# A minibinder for Flavobacteriales endonuclease V, edit by edit

The target is endonuclease V from Flavobacteriales: MILAIDIHYKETYAKAVCVAFNWADETSETIYTAKIEDVKPYVPGEFYKRELPCILKVLEQVNLNEVTAIIIDGHVYVHNDGKYGLGGYLWEALDKKIPIIGIAKKSFIHTEKFATPIKRGSSESPLYVSCIGIDKETVLEKVKLLHGAHRMPTILKLVDTITRTEMA

The starting minibinder is: QNNQLMSPEELLRALEAILEAAREVMEEERRGHHRHHLHHGNVDLDVENIDPEVYGALLRLYRRVRRRVIAQRRARRQ

Folding the sequences together gives this model.
């Protein structure tokens, strides 16, 4: 089972969403949510300090023993020297037991060692893929084959749209 | 209030809101309006995130979830 996680920050809380799916799935009905009301402020260069607690909160409800990888909106590494991004900190927080895949629309300068651009559909704008704990060529193939004829896979758009709804 | 697995009824309500907002975004684009963030009810959508293929996939999901909710409601009324 693969997880896709994203967070949307609203005026008074953050909504974290975790969708559990299989690689060939178009969509999924297995969706976890978390409301985080005490959101830490954004700190330039340390954005993981705001996002990582939200991710860990939504994961509390998930049976991690059945999880083969977690996809996040972001990077595992943010520099060629191996400096961690959000995905690297998540990998550490999960005791290096669960592979992490970072998928991002933008890349940082000097990250080409870890962030691999891929093109999907007819889009000239790539997605940047990074990972840890899993073979990168396998990840690149799987991400290319995710459902959807456009740049962004359908399952990731499902995650994103659910984050943008209010908590009940 | 809590961290939880979404119930079919919660997911159905979320998908209704998403599809409503998506229709309005697509209508605004057809008229040539370039509003990139539209707020419709409790949904804040980015135009880039909703295209006809994604809309169709979300609609198929909505129909599956709706069928489940209807079946569950009928079982409770018996």
């Amino acid at each position: 089972m693969i997880l896709a996680i994203d967070i949307h920050y609203k005026e008074t809380y953050a909504k974290a969403v975790c969708v559990a799916f299989n690689w060939a799935d178009e969509t999924s009905e297995t969706i976890y949510t978390a409301k985080i009301e005490d959101v830490k402020p954004y700190v330039p260069g340390e954005f993981y300090k705001r996002e990582l607690p939200c991710i860990l909160k939504v994961l509390e409800q998930v049976n991690l023993n059945e999880v083969t990888a977690i996809i996040i909106d972001g990077h595992v590494y943010v520099h060629n020297d191996g400096k961690y991004g959000l995905g690297g900190y998540l990998w550490e927080a999960l005791d290096k037991k669960i592979p992490i895949i970072g998928i991002a629309k933008k890349s940082f300068i000097h990250t080409e060692k870890f962030a691999t651009p891929i093109k999907r559909g007819s889009s000239e704008s790539p997605l940047y893929v990074s990972c840890i704990g899993i073979d990168k060529e396998t990840v690149l193939e799987k991400v290319k084959l995710l459902h959807g004829a456009h740049r962004m896979p359908t399952i990731l758009k499902l995650v994103d749209t659910i984050t943008r709804t209010e908590m009940a | 209030q809590n961290n939880q697995l979404m119930s079919p009824e919660e997911l159905l309500r979320a998908l209704e809101a998403i599809l409503e907002a998506a229709r309005e975004v697509m209508e605004e684009e057809r008229r040539g309006h370039h509003r990139h963030h539209l707020h419709h009810g409790n949904v804040d959508l980015d135009v880039e995130n909703i295209d006809p293929e994604v809309y169709g996939a979300l609609l198929r999901l909505y129909r599956r979830v709706r069928r489940r909710v209807i079946a569950q409601r009928r079982a409770r009324r018996q």

Nothing here is measured: all structures and binding effects are computational predictions.

## The binder's helices and the loops beside them

The first variant is p.Asp51Asn + p.Ile70Arg. Binder Asp51, in the loop before the second helix, rests against target His150, while Ile70, on that helix, has no lasting target contact. The variant comes out ahead in the prediction and becomes the template, the design on which further edits are made. Asn51 keeps the histidine contact and Arg70 finds no steady partner, so the contacts explain neither the gain nor which edit supplies it.

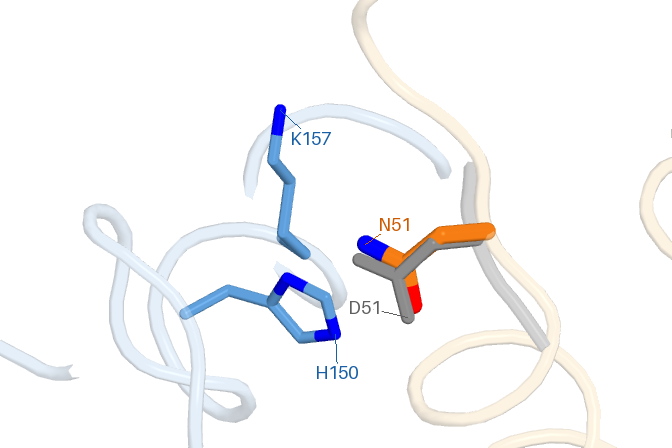
Binder edit p.Asp51Asn beside target His150 and Lys157, with the old side chain gray, the new one orange and target residues blue. In every panel, a dashed line is a polar contact in that particular model; only those that persist from model to model count as bonds in the text.

Next, p.Glu10Ile replaces a first-helix glutamate that only grazes target Ala168. Predicted binding is much weaker, and the template stays. The binder can no longer be placed reliably on the target. So faint a contact hardly explains this, though a probably exposed position may tolerate a greasy side chain poorly.

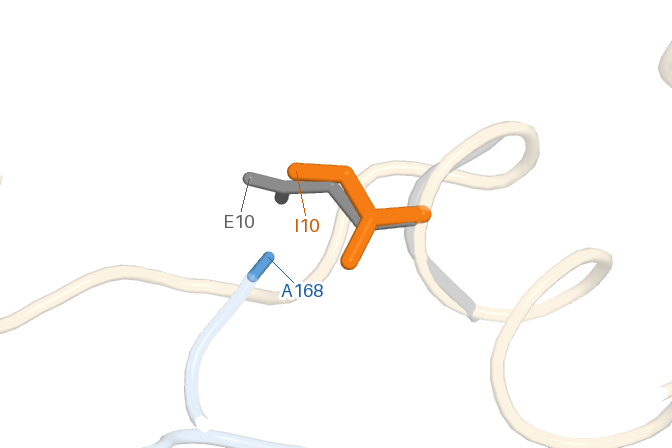
Binder edit p.Glu10Ile near target Ala168.

In p.Asn2Leu + p.Ala57Ile, the binder changes near its N-terminus, where Asn2 brushes target Thr33, Ala34 and Met167, and on its second helix, where Ala57 sits against target Glu26. The variant scores far below the template. No dependable binding arrangement emerges. A branched isoleucine might crowd the target's loop, but the two edits cannot be separated.

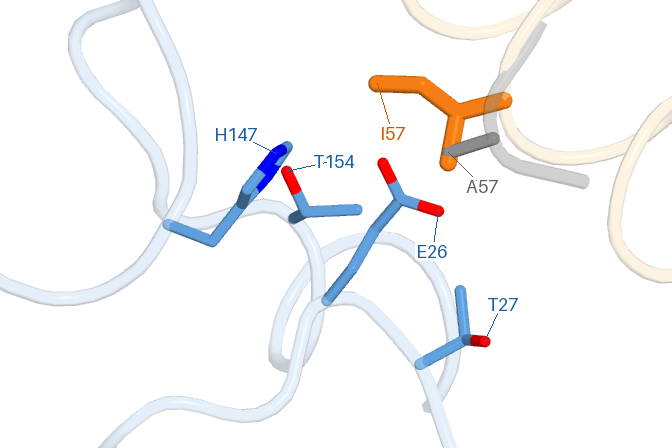
Binder edit p.Ala57Ile with target Glu26, Thr27, His147 and Thr154.

The pair p.Gln1His + p.Leu61Lys alters the binder's first residue, which skims target Lys35, and a second-helix leucine lying against target Thr27 and Leu158. By the model, this variant is far less likely to bind. Its placement is uncertain. Burying a charge beside target Leu158 could be costly, although His1 may contribute.

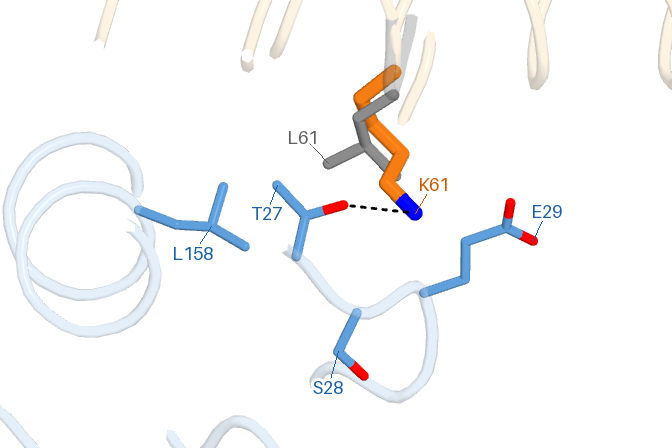
Binder edit p.Leu61Lys with target Thr27, Ser28, Glu29 and Leu158.

One helical turn along, p.Val65Phe enlarges a residue that leans on target Glu29. It comes out far behind in the prediction. The model settles on no convincing complex, perhaps because an aromatic ring needs more room than this acidic loop leaves.

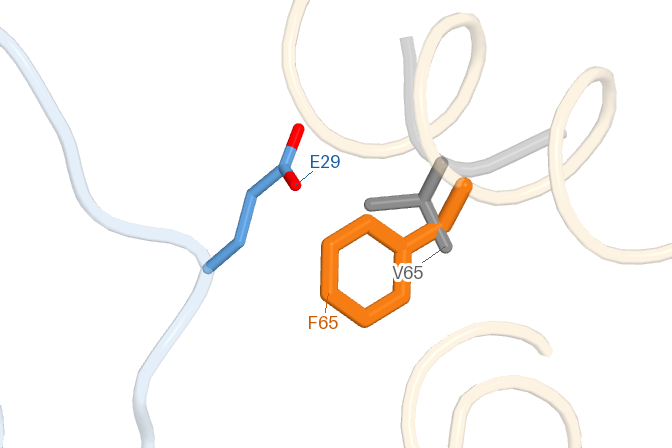
Binder edit p.Val65Phe beside target Glu29.

## The paired strands and the target's acidic loop

With p.Gln4His + p.Asn42Gly, the edits fall on binder Gln4, whose backbone pairs with that of target Thr33, and loop residue Asn42, which touches target Glu166. Predicted binding is stronger, and both edits enter the template. His4 retains the backbone hydrogen bond and also packs against Thr33, while Gly42 only brushes target Arg164, Thr165 and Glu166. Binder Asn3 trades contact with target Lys57 for a hydrogen bond to target Gln61. Snugger strand packing or a more flexible loop could each account for the gain.

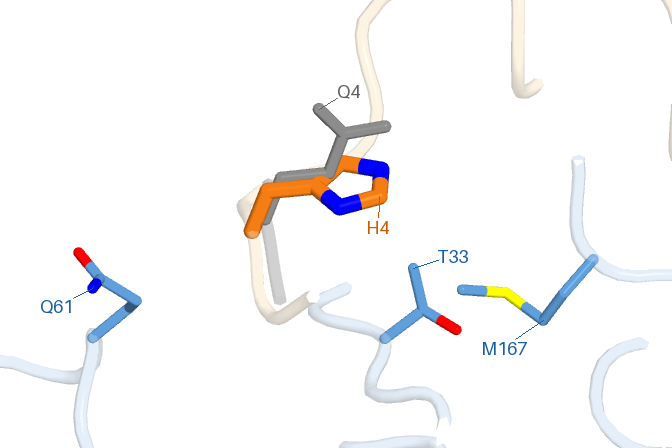
Binder edit p.Gln4His with target Thr33, Gln61 and Met167.

Then comes p.Asn2Phe + p.Leu61Ile. Binder Asn2 now shares a backbone hydrogen bond with target Lys35, and Leu61 touches target Thr27, Glu29 and Leu158. The variant scores far below the new template. Phe2 keeps the backbone bond, but Ile61 reaches only Thr27 and Glu29, and binder Leu58 also lets go of Leu158. Isoleucine branches closer to the backbone and may fit this hydrophobic spot poorly, though Phe2 could share the blame.

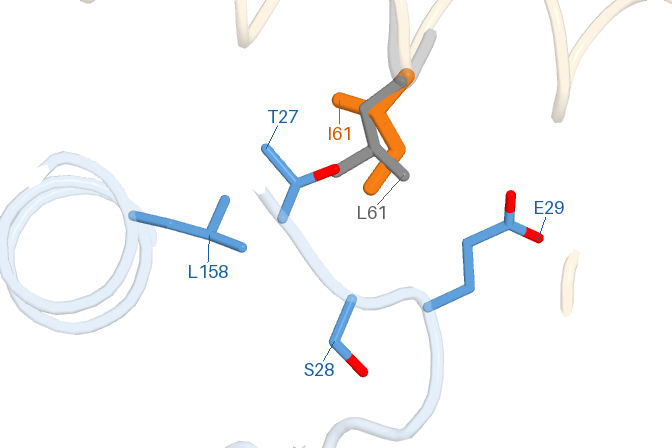
Binder edit p.Leu61Ile with target Thr27, Ser28, Glu29 and Leu158.

The variant p.Leu15Gln + p.Arg64Ser replaces a first-helix leucine that grazes target Ile162 and a second-helix arginine that hydrogen-bonds to target Thr27 and forms a salt bridge with Glu29. Predicted binding is much weaker. Gln15 has no stable contact, Ser64 manages only a hydrogen bond to Glu29, and binder Leu58 leaves target Leu158. Lost charge pairing is a plausible cause, but a polar Gln15 might also loosen the binder's own core.

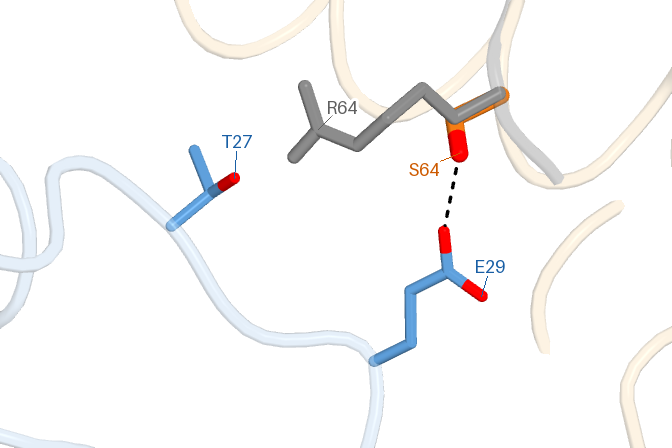
Binder edit p.Arg64Ser beside target Thr27 and Glu29.

## The binder's long loop

In p.Asn49Asp + p.Gly56Ala, the loop asparagine starts out hydrogen-bonded to target Asp160, and the helical glycine has no regular partner. Predicted binding is essentially unchanged, so the template stays. Asp49 engages target Lys157 through packing, a backbone hydrogen bond and a salt bridge, but lies near the similarly charged Asp160. Ala56 stays clear, and binder Val43 gains contact with target Thr165. Attraction and repulsion may roughly cancel.

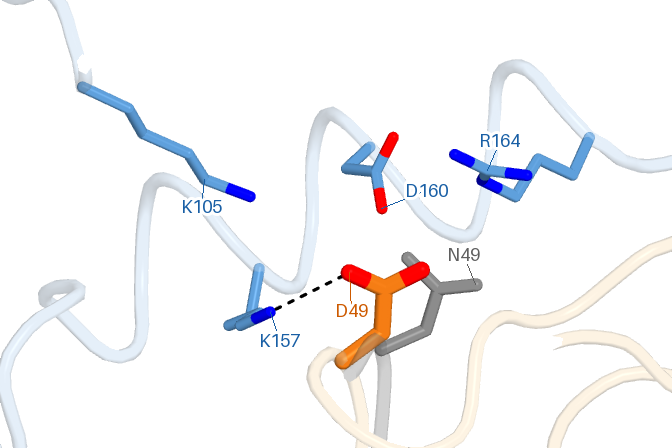
Binder edit p.Asn49Asp among target Lys105, Lys157, Asp160 and Arg164.

Nearby, p.Val47Pro changes a loop residue with no persistent target contact. The variant scores above the template and replaces it. Pro47 has no steady contact either, but binder Val43 now meets target Arg164 and Thr165, and binder Leu45 meets target Thr161. Meanwhile, binder His4 and Leu58 lose their packing against target Thr33 and Leu158, respectively. Proline restricts the backbone and probably holds the loop so that its neighbors face the target.

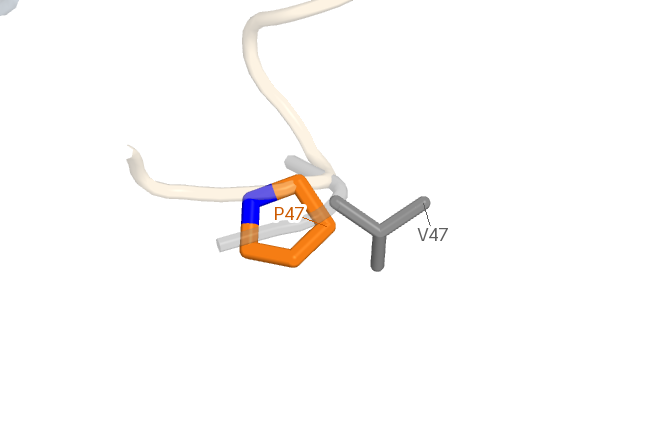
Binder edit p.Val47Pro, with no target residue close enough to draw.

## Across the strand, loop and helices

The edit p.Met6Gly removes a side chain lying over target Ile31 and Thr33, at a residue whose backbone pairs with Ile31. By the model, the variant is far less likely to bind. It has no trustworthy placement. Glycine likely both strips away hydrophobic packing and frays the end of the binder's strand.

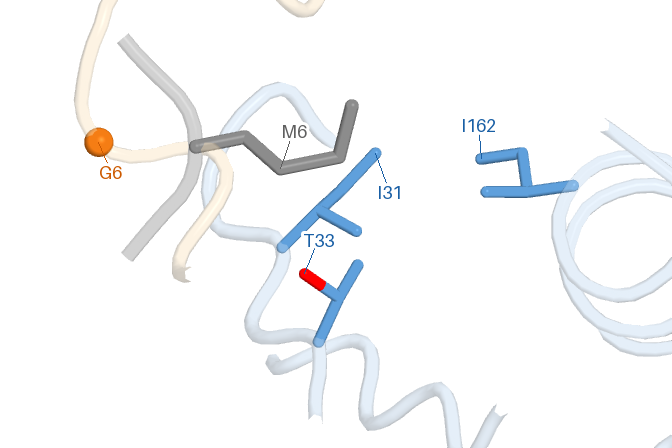
Binder edit p.Met6Gly with target Ile31, Thr33 and Ile162.

Back in the loop, p.Ile50Val trims a residue that just reaches target Thr161. It scores about level with the template and is not kept. Val50 loses that marginal contact, which apparently contributes little.

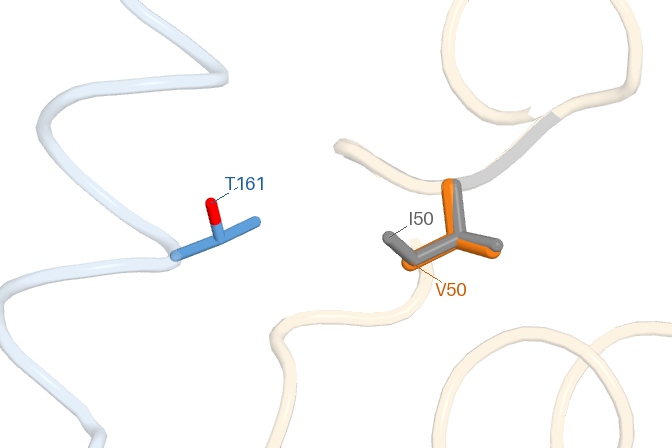
Binder edit p.Ile50Val near target Thr161.

The pair p.Ile50His + p.Leu61Phe changes the same isoleucine, along with the leucine against target Thr27, Glu29 and Leu158. It comes out far behind in the prediction. His50 skims target Lys157 and Thr161, and Phe61 keeps the leucine's partners while adding target Ser28. The binder's N-terminal segment gains packing, but its Asn3 and Asn49 lose hydrogen bonds to target Gln61 and Asp160, and its Leu45 leaves Thr161. Either ring may nudge the binder out of position, at a cost the added packing does not repay.

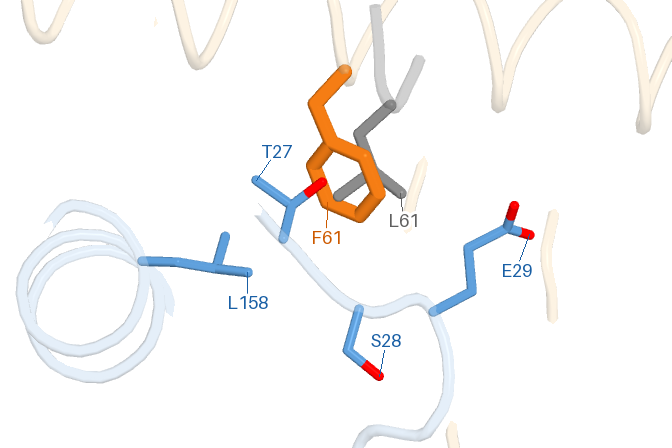
Binder edit p.Leu61Phe with target Thr27, Ser28, Glu29 and Leu158.

In p.Asn2His + p.Glu48Gly, the old asparagine pairs by its backbone with target Lys35, and the loop glutamate forms a salt bridge with target Lys105. Predicted binding is much weaker. His2 keeps the pairing, but the salt bridge disappears. Binder Gly48 and Asn49 make backbone hydrogen bonds to target Lys157, while binder Val43 and Leu45 slip off target Arg164 and Thr161. Lost charge and a rearranged loop seem the likelier cause, though neither edit is tested alone.

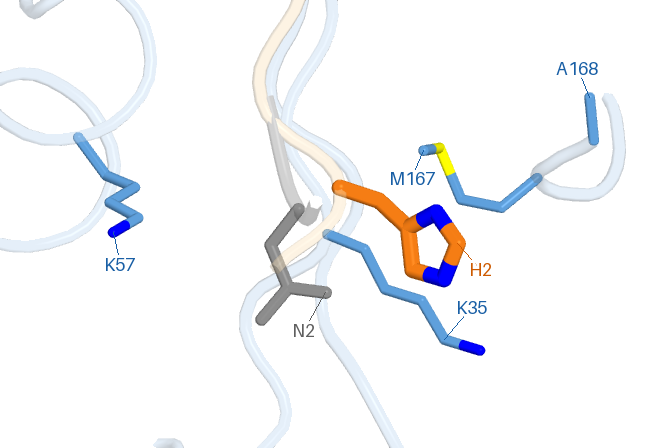
Binder edit p.Asn2His with target Lys35, Lys57, Met167 and Ala168.

The variant p.Leu5Asn + p.Arg60Val replaces a strand leucine resting on target Thr30 and Tyr32 and a helical arginine salt-bridged to target Glu26. It scores far below the template. Asn5 instead hydrogen-bonds to target Gln61, Val60 touches target Thr27, and binder His4 loses its backbone pairing with target Thr33, which now bonds to binder Met6. The strand appears to slip, perhaps for want of its hydrophobic anchor, though the missing salt bridge may matter too.

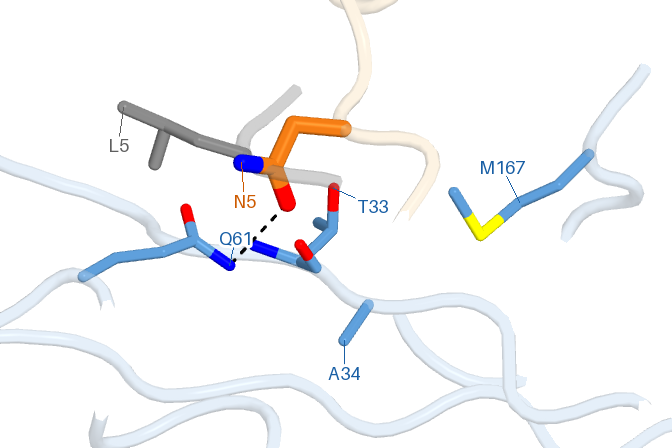
Binder edit p.Leu5Asn with target Thr33, Ala34, Gln61 and Met167, the old binder overlaid on the new pose.

On the second helix, p.Ala57Trp enlarges the alanine beside target Glu26. The variant comes out behind in the prediction. Trp57 hydrogen-bonds to the Glu26 backbone and spreads over target Glu26, Thr27, Thr154 and Leu158, and binder Asp46 gains a salt bridge to target Lys105. However, binder Glu53 loses its packing with target His147 and Gly148 and its hydrogen bond to Ala149. The bulky indole may lever the start of the helix away.

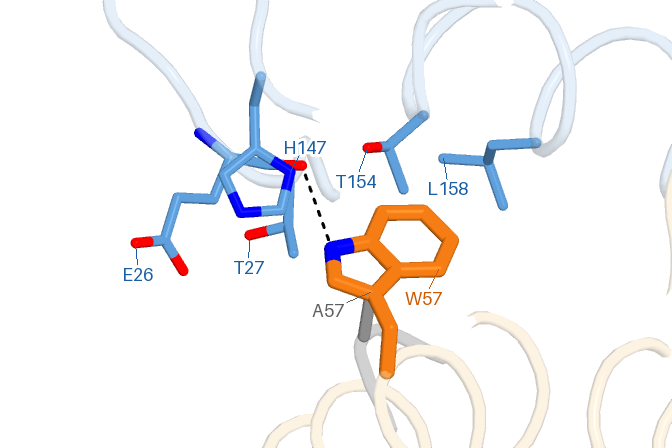
Binder edit p.Ala57Trp among target Glu26, Thr27, His147, Thr154 and Leu158.

The edit p.Glu10Ile recurs on the current template, where the glutamate lightly touches target Thr33. Predicted binding is again much weaker. The complex is once more uncertain, and the slight original contact does not explain why.

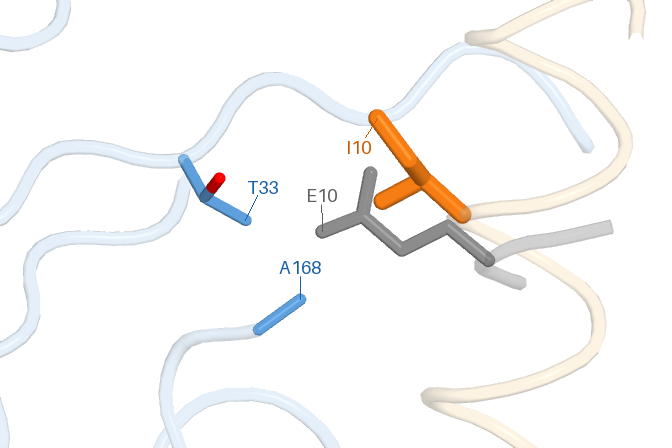
Binder edit p.Glu10Ile with target Thr33 and Ala168, the variant overlaid on the template's pose.

## The whole interface

The best design carries p.Gln4His + p.Asn42Gly + p.Val47Pro + p.Asp51Asn + p.Ile70Arg. It scores far above the start, and its interface is modelled with confidence.

Its sequence is: QNNHLMSPEELLRALEAILEAAREVMEEERRGHHRHHLHHGGVDLDPENINPEVYGALLRLYRRVRRRVRAQRRARRQ

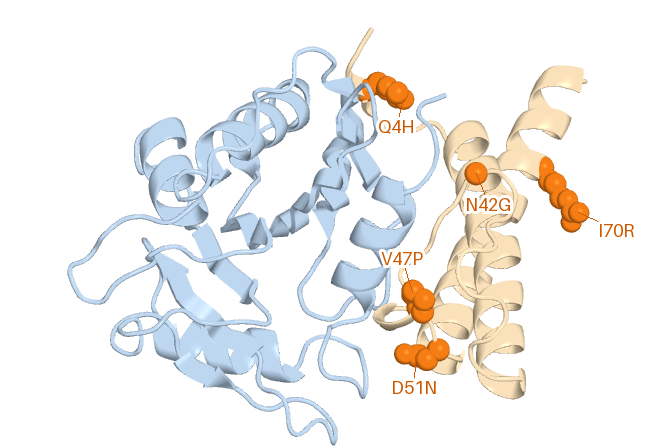
The final complex, target pale blue and binder pale orange, with side chains that differ from the start as orange spheres.

The predictions favor a binder whose residues 2, 4 and 6 pair by their backbones with target Lys35, Thr33 and Ile31. Hydrophobic side chains at binder positions 5, 6 and 11 cover that strand, while a polar Asn3 bonds to target Glu60 and Gln61.

Toward the target's acidic loop, they favor arginines at binder positions 60, 64 and 68, facing target Glu26 and Glu29, interspersed with modest nonpolar residues: Ala57, Leu61 and Val65. Around the target's C-terminal helix, binder Ile18, Val43 and Leu45 supply hydrophobic packing, with Pro47 apparently shaping the loop. Binder Glu48 offers a negative charge to target Lys105, and binder Glu53 hydrogen-bonds to the backbone of target Ala149.

Single edits argue against aromatic bulk at binder positions 57 and 65, glycine at 6 and isoleucine at 10. Paired edits suggest, less certainly, leaving the binder's Asn2, Leu5, Leu15, Leu61 and salt bridges alone.